Biochemist: The target is HisH, a subunit of imidazole glycerol phosphate synthase, with this sequence: MMMIAIVDYGMGNLRSVQKGLEKVGSSARIVRDGADVRAADKLILPGVGAFGDAMKHLKERGLIEPVVEFARSGRPFLGVCLGLQLLFDVSYEEGEFPGLGLIPGKVVRFDFRNLCRPGEPGSPPPGGSGEPSPPPPRGSLNPQALKVPHMGWNQVRWDKPCPLLKDLPSGTHFYFVHSYYVVPDDDAVTVGRCDYGYPFTAAIQRGNVFATQFHPEKSQAAGLTILRNFAAR

The starting design is an 85-residue minibinder: GDEEIEELAKYMYEDLKENNKDLLEKIKKYLDSGDEDDFEDMFFDLVEYALATGDKDLYKELMGLMEENEENYKKFFEKFREFLQ

The two are predicted to dock like this:
């Protein structure tokens, strides 16, 4: 009998992930210690909140080594939202924090201050005033209209097969809520991209390790397909 | 205490009303339904919003509400109901 374990280190929407798996005919256990992590057949590393807090919580609960060992064991692994970011070497969220170091690269904040500079080729002009009644002038873009966090539904695109994305068309919408995004050293790990002001890595695969910046558990039918595909691995 | 919870709820209501009406609507949905799924949907979005705005005190209070007495976070969101009327 196969067991999917969802890691509880005190920071995540664990119940929503568990209910998503139940909806697709799978069960999952919420686990809190290294022995249970090591015993699982498949592992989900979720997360919401600050990167540094998550690393501290994982360390305090003795979960760092078991999670890293699991990811390296060849068994299916899924990181969700903060769980994707934790896989990387370092995050610059509220300082500089080492991550799990499973995927070379870094985690950085969205920065739109230079996205629409005056005089740049192809750049739209700076946005108009805050005047509420008239429609904005045609061709006018306000760089401040792109907000952090990236919050809501957005498209993810891919051009090569990935088991996690099976049975979904490229351009499918998923639900995002994040202020930081991953920048892999090796772009070959990227299996899905999203555009929010500029393109960023929205999904990765490296061997048995999959992860998404979006929330499958909040992405309705498309998200349930992701969870089903993971559970079938 | 109760006064600190009320001030935090008022601060968040006023900010969300101006700056993130979609998230405010998610809070309304939870308050109308009482459903655990609606709570998780709105609460962790709210945590990420607090981080993004750089309000470390708000972020820490929200995370503390999850770890504290269940009565405290129910009290916090019932205060939002008062502002929504």
């Amino acid at each position: 009998m196969m067991m999917i374990a969802i890691v509880d280190y005190g920071m995540g929407n664990l119940r929503s992930v568990q209910k998503g798996l139940e909806k697709v005919g799978s069960s999952a256990r919420i686990v809190r210690d290294g022995a249970d992590v090591r015993a699982a057949d498949k592992l989900i590393l979720p997360g919401v909140g600050a990167f540094g807090d998550a690393m501290k919580h994982l360390k305090e609960r003795g979960l760092i080594e078991p999670v890293v060992e699991f990811a390296r064991s060849g068994r299916p692994f899924l990181g969700v939202c903060l769980g994707l970011q934790l896989l990387f070497d370092v995050s610059y969220e509220e300082g500089e924090f080492p991550g799990l170091g499973l995927i070379p690269g870094k985690v950085v904040r969205f920065d739109f201050r230079n996205l629409c500079r005056p005089g740049e080729p192809g750049s739209p002009p700076p946005g108009g005033s805050g005047e509420p009644s008239p429609p904005p002038p045609r061709g006018s873009l306000n760089p401040q209209a792109l907000k952090v966090p990236h919050m809501g539904w957005n498209q993810v695109r891919w051009d090569k097969p990935c088991p996690l994305l099976k049975d979904l068309p490229s351009g499918t919408h998923f639900y995002f809520v994040h202020s930081y995004y991953v920048v892999p050293d090796d772009d070959a790990v990227t299996v899905g991209r999203c555009d929010y002001g500029y393109p960023f890595t929205a999904a990765i695969q490296r061997g048995n390790v999959f992860a998404t910046q979006f929330h499958p558990e909040k992405s309705q039918a498309a998200g349930l397909t992701i969870l089903r595909n993971f559970a079938a691995r | 205490g109760d006064e600190e919870i009320e001030e935090l709820a008022k601060y968040m209501y006023e900010d969300l009303k101006e700056n993130n009406k979609d998230l405010l609507e998610k809070i309304k949905k939870y308050l109308d339904s009482g459903d655990e799924d609606d709570f998780e949907d709105m609460f962790f979005d709210l945590v990420e919003y607090a981080l993004a705005t750089g309000d470390k005190d708000l972020y820490k209070e929200l995370m503390g509400l999850m770890e504290e007495n269940e009565e405290n976070y129910k009290k916090f969101f019932e205060k939002f109901r008062e502002f929504l009327q």

How does it sit on the target?

Structural biologist: Mostly through its third and fourth helices. Binder F44 lies against target G12, N13 and V48, while binder L51 and Y59 cover target G49 and A50. Binder D41 and D45 form salt bridges with target K218. All the structures and outcomes here are computed predictions, with no experimental confirmation.

Biochemist: Can L51H, in the binder's third helix, be regarded as beneficial for engaging the target?

Structural biologist: Yes, it is predicted to be beneficial. Leucine rests on target G49 and A50. Histidine does too, but also reaches target E93 and hydrogen-bonds to it, which a hydrocarbon side chain cannot do. That bond plausibly helps, although the binder also shifts and rearranges other contacts. This mutant becomes the best design so far.

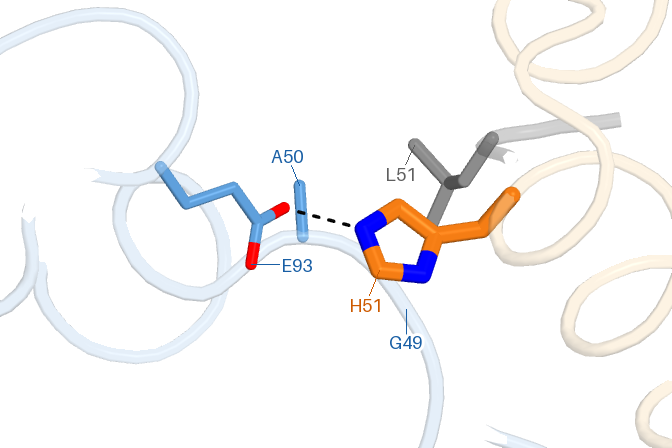
L51H is shown with target G49, A50 and E93, the old side chain in gray, the new one in orange and target residues in blue. Throughout, dashed lines are the polar contacts of just the one model drawn; the discussion ignores those that don't recur across predictions.

Biochemist: How does M66Y, in the fourth helix, affect the thermodynamic favourability of binding?

Structural biologist: It goes up in the prediction. Methionine only grazes target G10, whereas tyrosine settles against it. Glycine leaves the backbone exposed, which probably suits a flat ring. Among other adjustments, binder D38 gains a salt bridge with target K19. The best design so far now carries both L51H and M66Y.

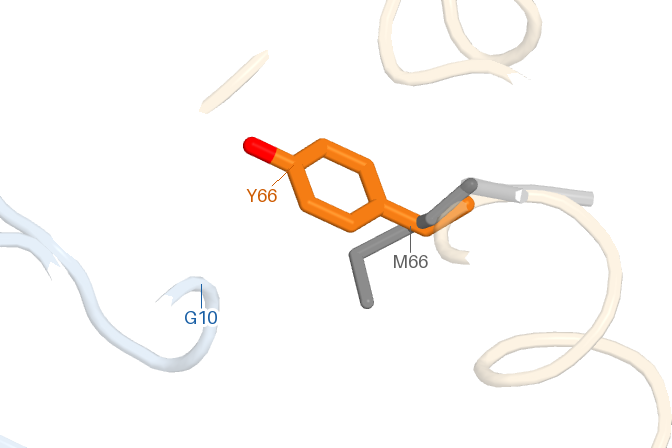
M66Y is shown beside target G10.

Biochemist: Suppose someone swapped in F44Y, in the third helix. Would that be an upgrade?

Structural biologist: No, a predicted downgrade. Phenylalanine lies across target G10, M11, G12 and V48. Tyrosine trades the packing on G10 for a hydrogen bond to its backbone. Meanwhile, binder Y66 loses its contact with G10, and binder E70 its salt bridge with target R61. The hydroxyl seems to disturb more than it adds, so F44 stays.

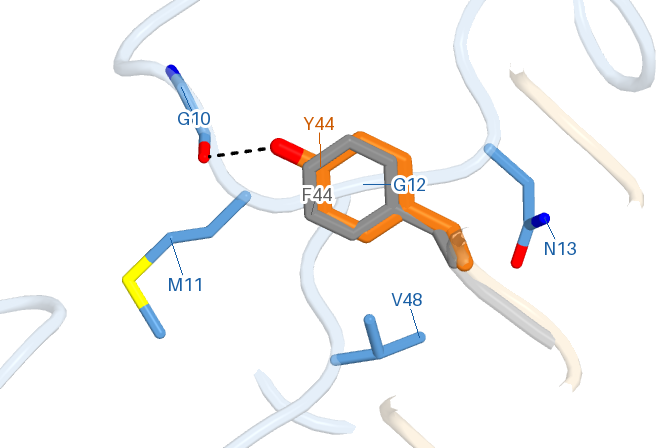
F44Y is shown with target G10, M11, G12, N13 and V48.

Biochemist: Is H51L beneficial, with Y66 in place?

Structural biologist: No, it is predicted to be strongly detrimental. Leucine still covers target G49 and A50 but lets go of E93. The binder shifts, gaining contacts with target M151 and Y175 while losing those from binder D38 to target K19 and binder D41 to target N13. The link to E93 may help set the whole binder's position.

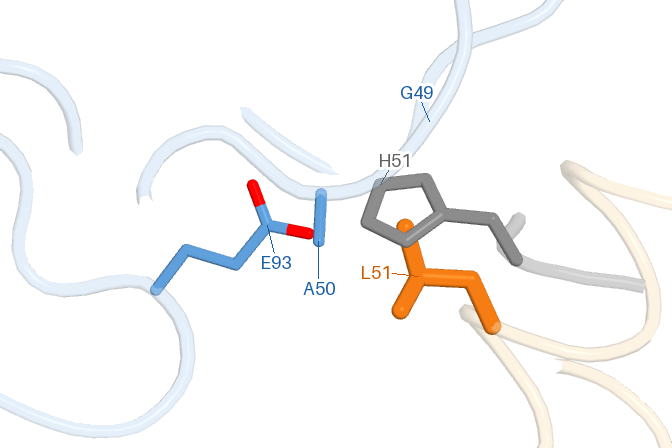
H51L is shown with target G49, A50 and E93.

Biochemist: What does Y59W, in the fourth helix, do to the favourability of binding?

Structural biologist: The computed favourability drops sharply. Tyrosine packs against target G49 and A50 and hydrogen-bonds to target D53 and the A50 backbone. Tryptophan touches A50 and D53, but those bonds and the G49 contact disappear. An aromatic ring alone is apparently not enough here.

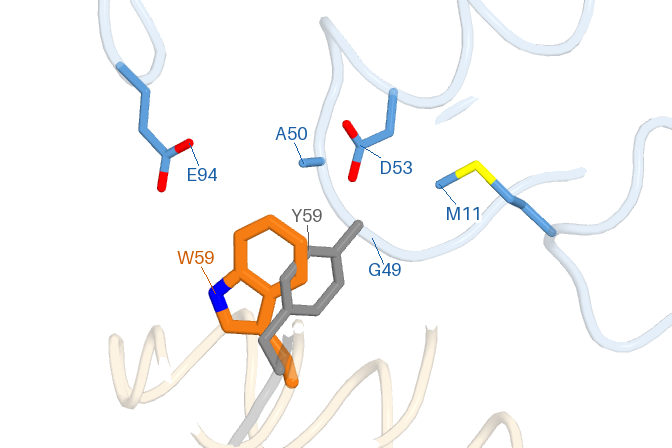
Y59W is shown with target M11, G49, A50, D53 and E94.

Biochemist: Would T53I, in the third helix, be an upgrade?

Structural biologist: No, more of a wash in the prediction. Threonine and isoleucine both rest on target P149, and binder Y59 picks up some packing against target D53. Either branched side chain seems adequate beside the proline, and T53 is kept.

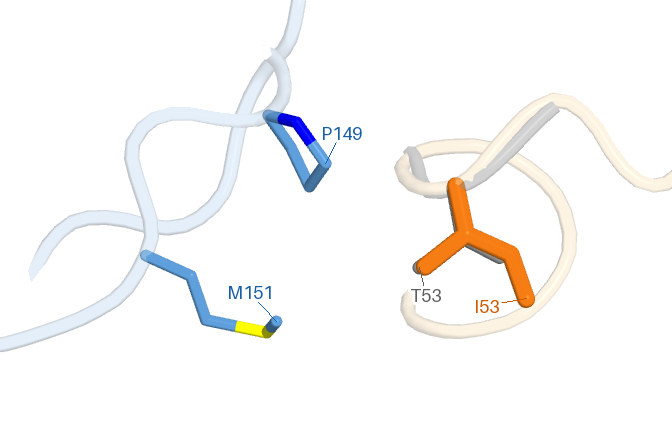
T53I is shown with target P149 and M151.

Biochemist: Can D37W, in the same helix, be regarded as beneficial?

Structural biologist: No, it is predicted to be inconsequential. In the best design so far, the aspartate forms a salt bridge with target R15. Tryptophan instead lies against the long side chains of target R15 and K19. The new packing may roughly repay the lost charge pair.

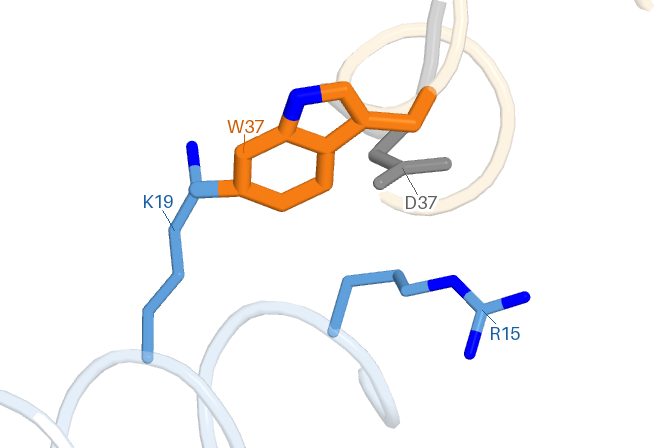
D37W is shown with target R15 and K19.

Biochemist: How is binding affected by N19H, in the binder's first helix?

Structural biologist: Its computed favourability is essentially unaffected. Binder N19 has a backbone hydrogen bond to target K147 in the starting design, but no lasting target contact in the best design so far. Histidine finds none either.

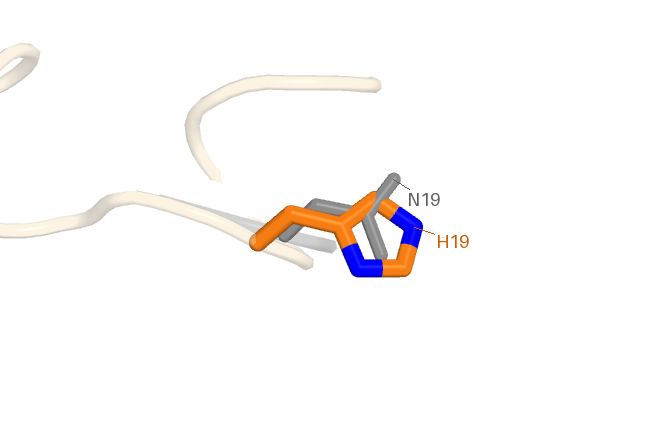
N19H is shown, with no target residue near enough to draw.

Biochemist: Suppose Y11L went into that helix. An upgrade?

Structural biologist: No, the prediction is about level. Neither tyrosine nor leucine keeps in touch with the target, so removing the ring gives up no interface contact.

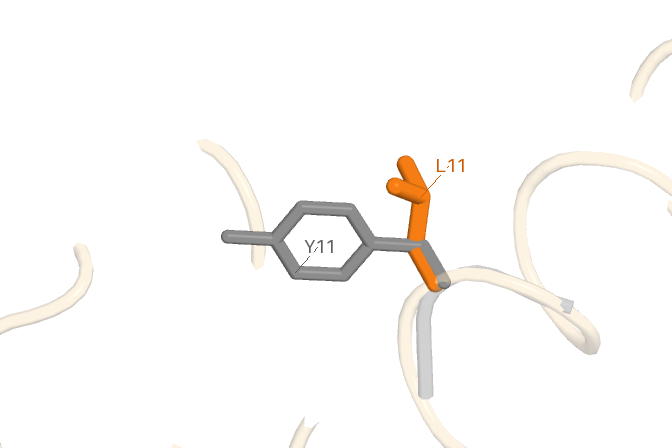
Y11L is shown, with no target residue within drawing range.

Biochemist: Does D45R, in the third helix, benefit engagement of the target?

Structural biologist: No, it is predicted to be detrimental. Aspartate hydrogen-bonds to target N13 and forms a salt bridge with target K218. Arginine loses both and, although it touches K218, sets one positive charge beside another. Replacing attraction with repulsion probably contributes to the decline.

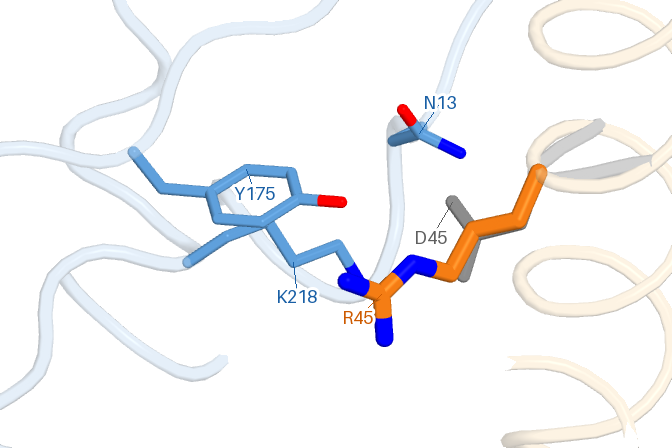
D45R is shown with target N13, Y175 and K218.

Biochemist: What happens to the favourability of binding with F43Y, also in the third helix?

Structural biologist: It is expected to stay about the same. Unlike its neighbour F44, binder F43 has no persistent target contact, and the added hydroxyl does not create one.

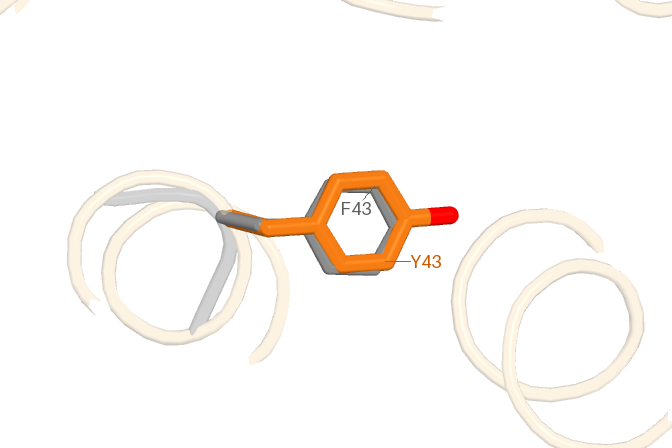
F43Y is shown, with no target residue close enough to appear.

Biochemist: Would swapping in H51N be an upgrade?

Structural biologist: No, a predicted wash. Asparagine keeps the packing on target G49 and A50 and the hydrogen bond to E93. It packs less against E93 but adds a bond to the G49 backbone. Elsewhere, binder Y59 gains packing on target D53, and the salt bridge from binder E70 to target R61 goes. A compact hydrogen-bond donor seems sufficient without a ring, though H51 stays.

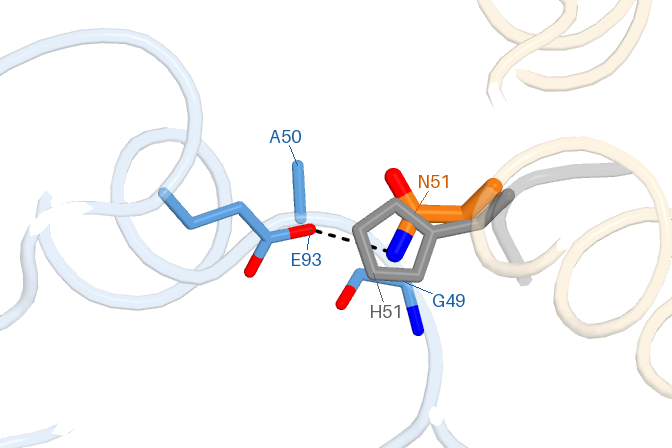
H51N is shown with target G49, A50 and E93.

Biochemist: Can Y49W, in the third helix, be considered beneficial?

Structural biologist: No, its modelled effect is negligible. Tyrosine and tryptophan both lean on target M151. Methionine is a good partner for aromatic rings, and the larger ring finds no additional one.

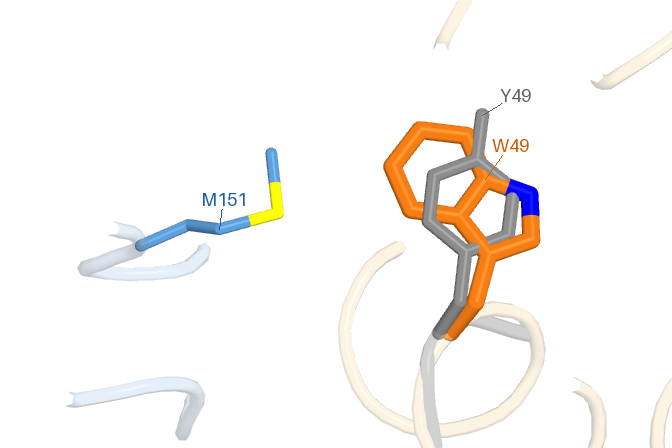
Y49W is shown beside target M151.

Biochemist: How does Y59D affect the favourability of binding?

Structural biologist: It goes down steeply in the prediction. Aspartate holds none of tyrosine's contacts with target G49, A50 or D53. Binder K60 gains a salt bridge with target D53, but binder K56 loses its own with target E94. Aspartate is short and brings negative charge to an acidic patch. Together with Y59W, this suggests the site needs tyrosine's combination of reach, ring and hydroxyl.

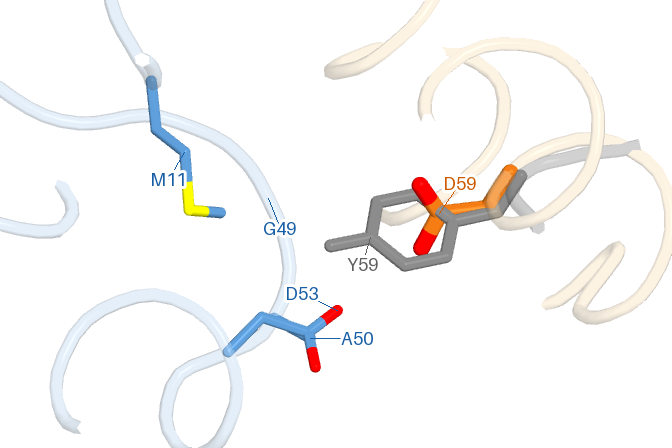
Y59D is shown with target M11, G49, A50 and D53.

Biochemist: Suppose someone put in H51Y. Would that be an upgrade?

Structural biologist: No, a predicted downgrade. Like histidine, tyrosine packs against target G49, A50 and E93 and hydrogen-bonds to E93, so the contacts do not explain the loss. Since histidine and asparagine fare alike, the longer tyrosine may simply fit less comfortably.

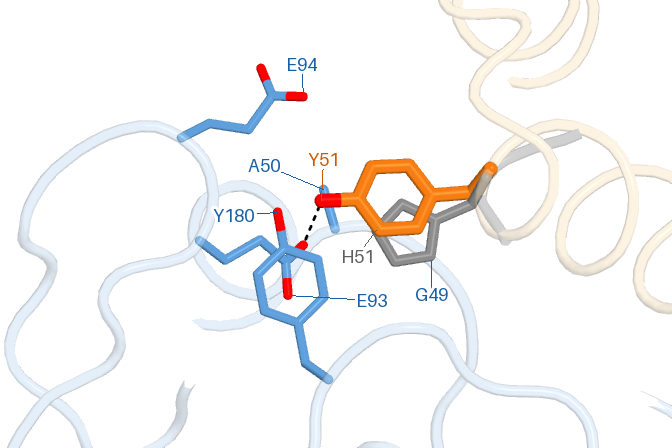
H51Y is shown with target G49, A50, E93, E94 and Y180.

Biochemist: Which design comes out best overall?

Structural biologist: The one carrying L51H and M66Y. It is predicted to bind far better than the starting design, and its interface is modelled with confidence. Its sequence is: GDEEIEELAKYMYEDLKENNKDLLEKIKKYLDSGDEDDFEDMFFDLVEYAHATGDKDLYKELMGLYEENEENYKKFFEKFREFLQ

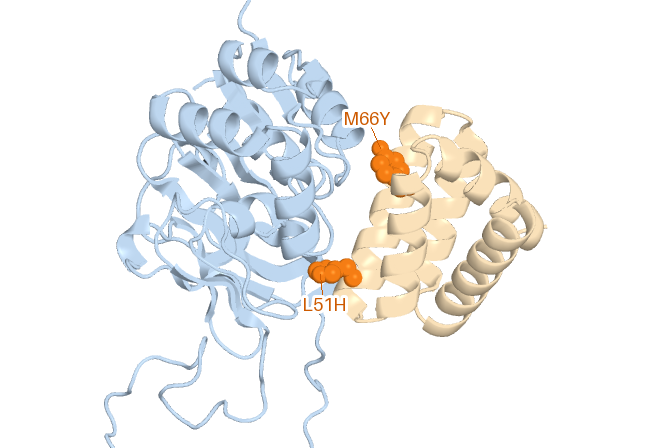
The final complex is shown with the target in pale blue, the binder in pale orange and the changed side chains, from L51H and M66Y, as orange spheres.

Biochemist: So what does this target want from a binder?

Structural biologist: The predictions favour aromatic rings over its glycine-rich loops, with polar groups placed to meet the nearby charges. Binder position 44 prefers phenylalanine to tyrosine across target G10 to G12 and V48, and position 66 prefers tyrosine to methionine against G10. Position 59 favours tyrosine, covering target G49 and A50 while bonding to D53. Position 51 favours a compact donor for target E93, either histidine or asparagine.

Position 45 favours aspartate facing target K218. Other charge pairs line the modelled interface, including binder E48 with target K218, binder D35 and D38 with target K19, and binder K56 with target E94, though no mutation probes those directly.

The predictions argue against leucine or tyrosine at binder position 51, tryptophan or aspartate at 59, a hydroxyl on the ring at 44, and arginine at 45. Bulkier side chains at 37, 49 and 53 bring no expected gain, and neither do the mutations at 11, 19 and 43, which make no lasting contact with the target.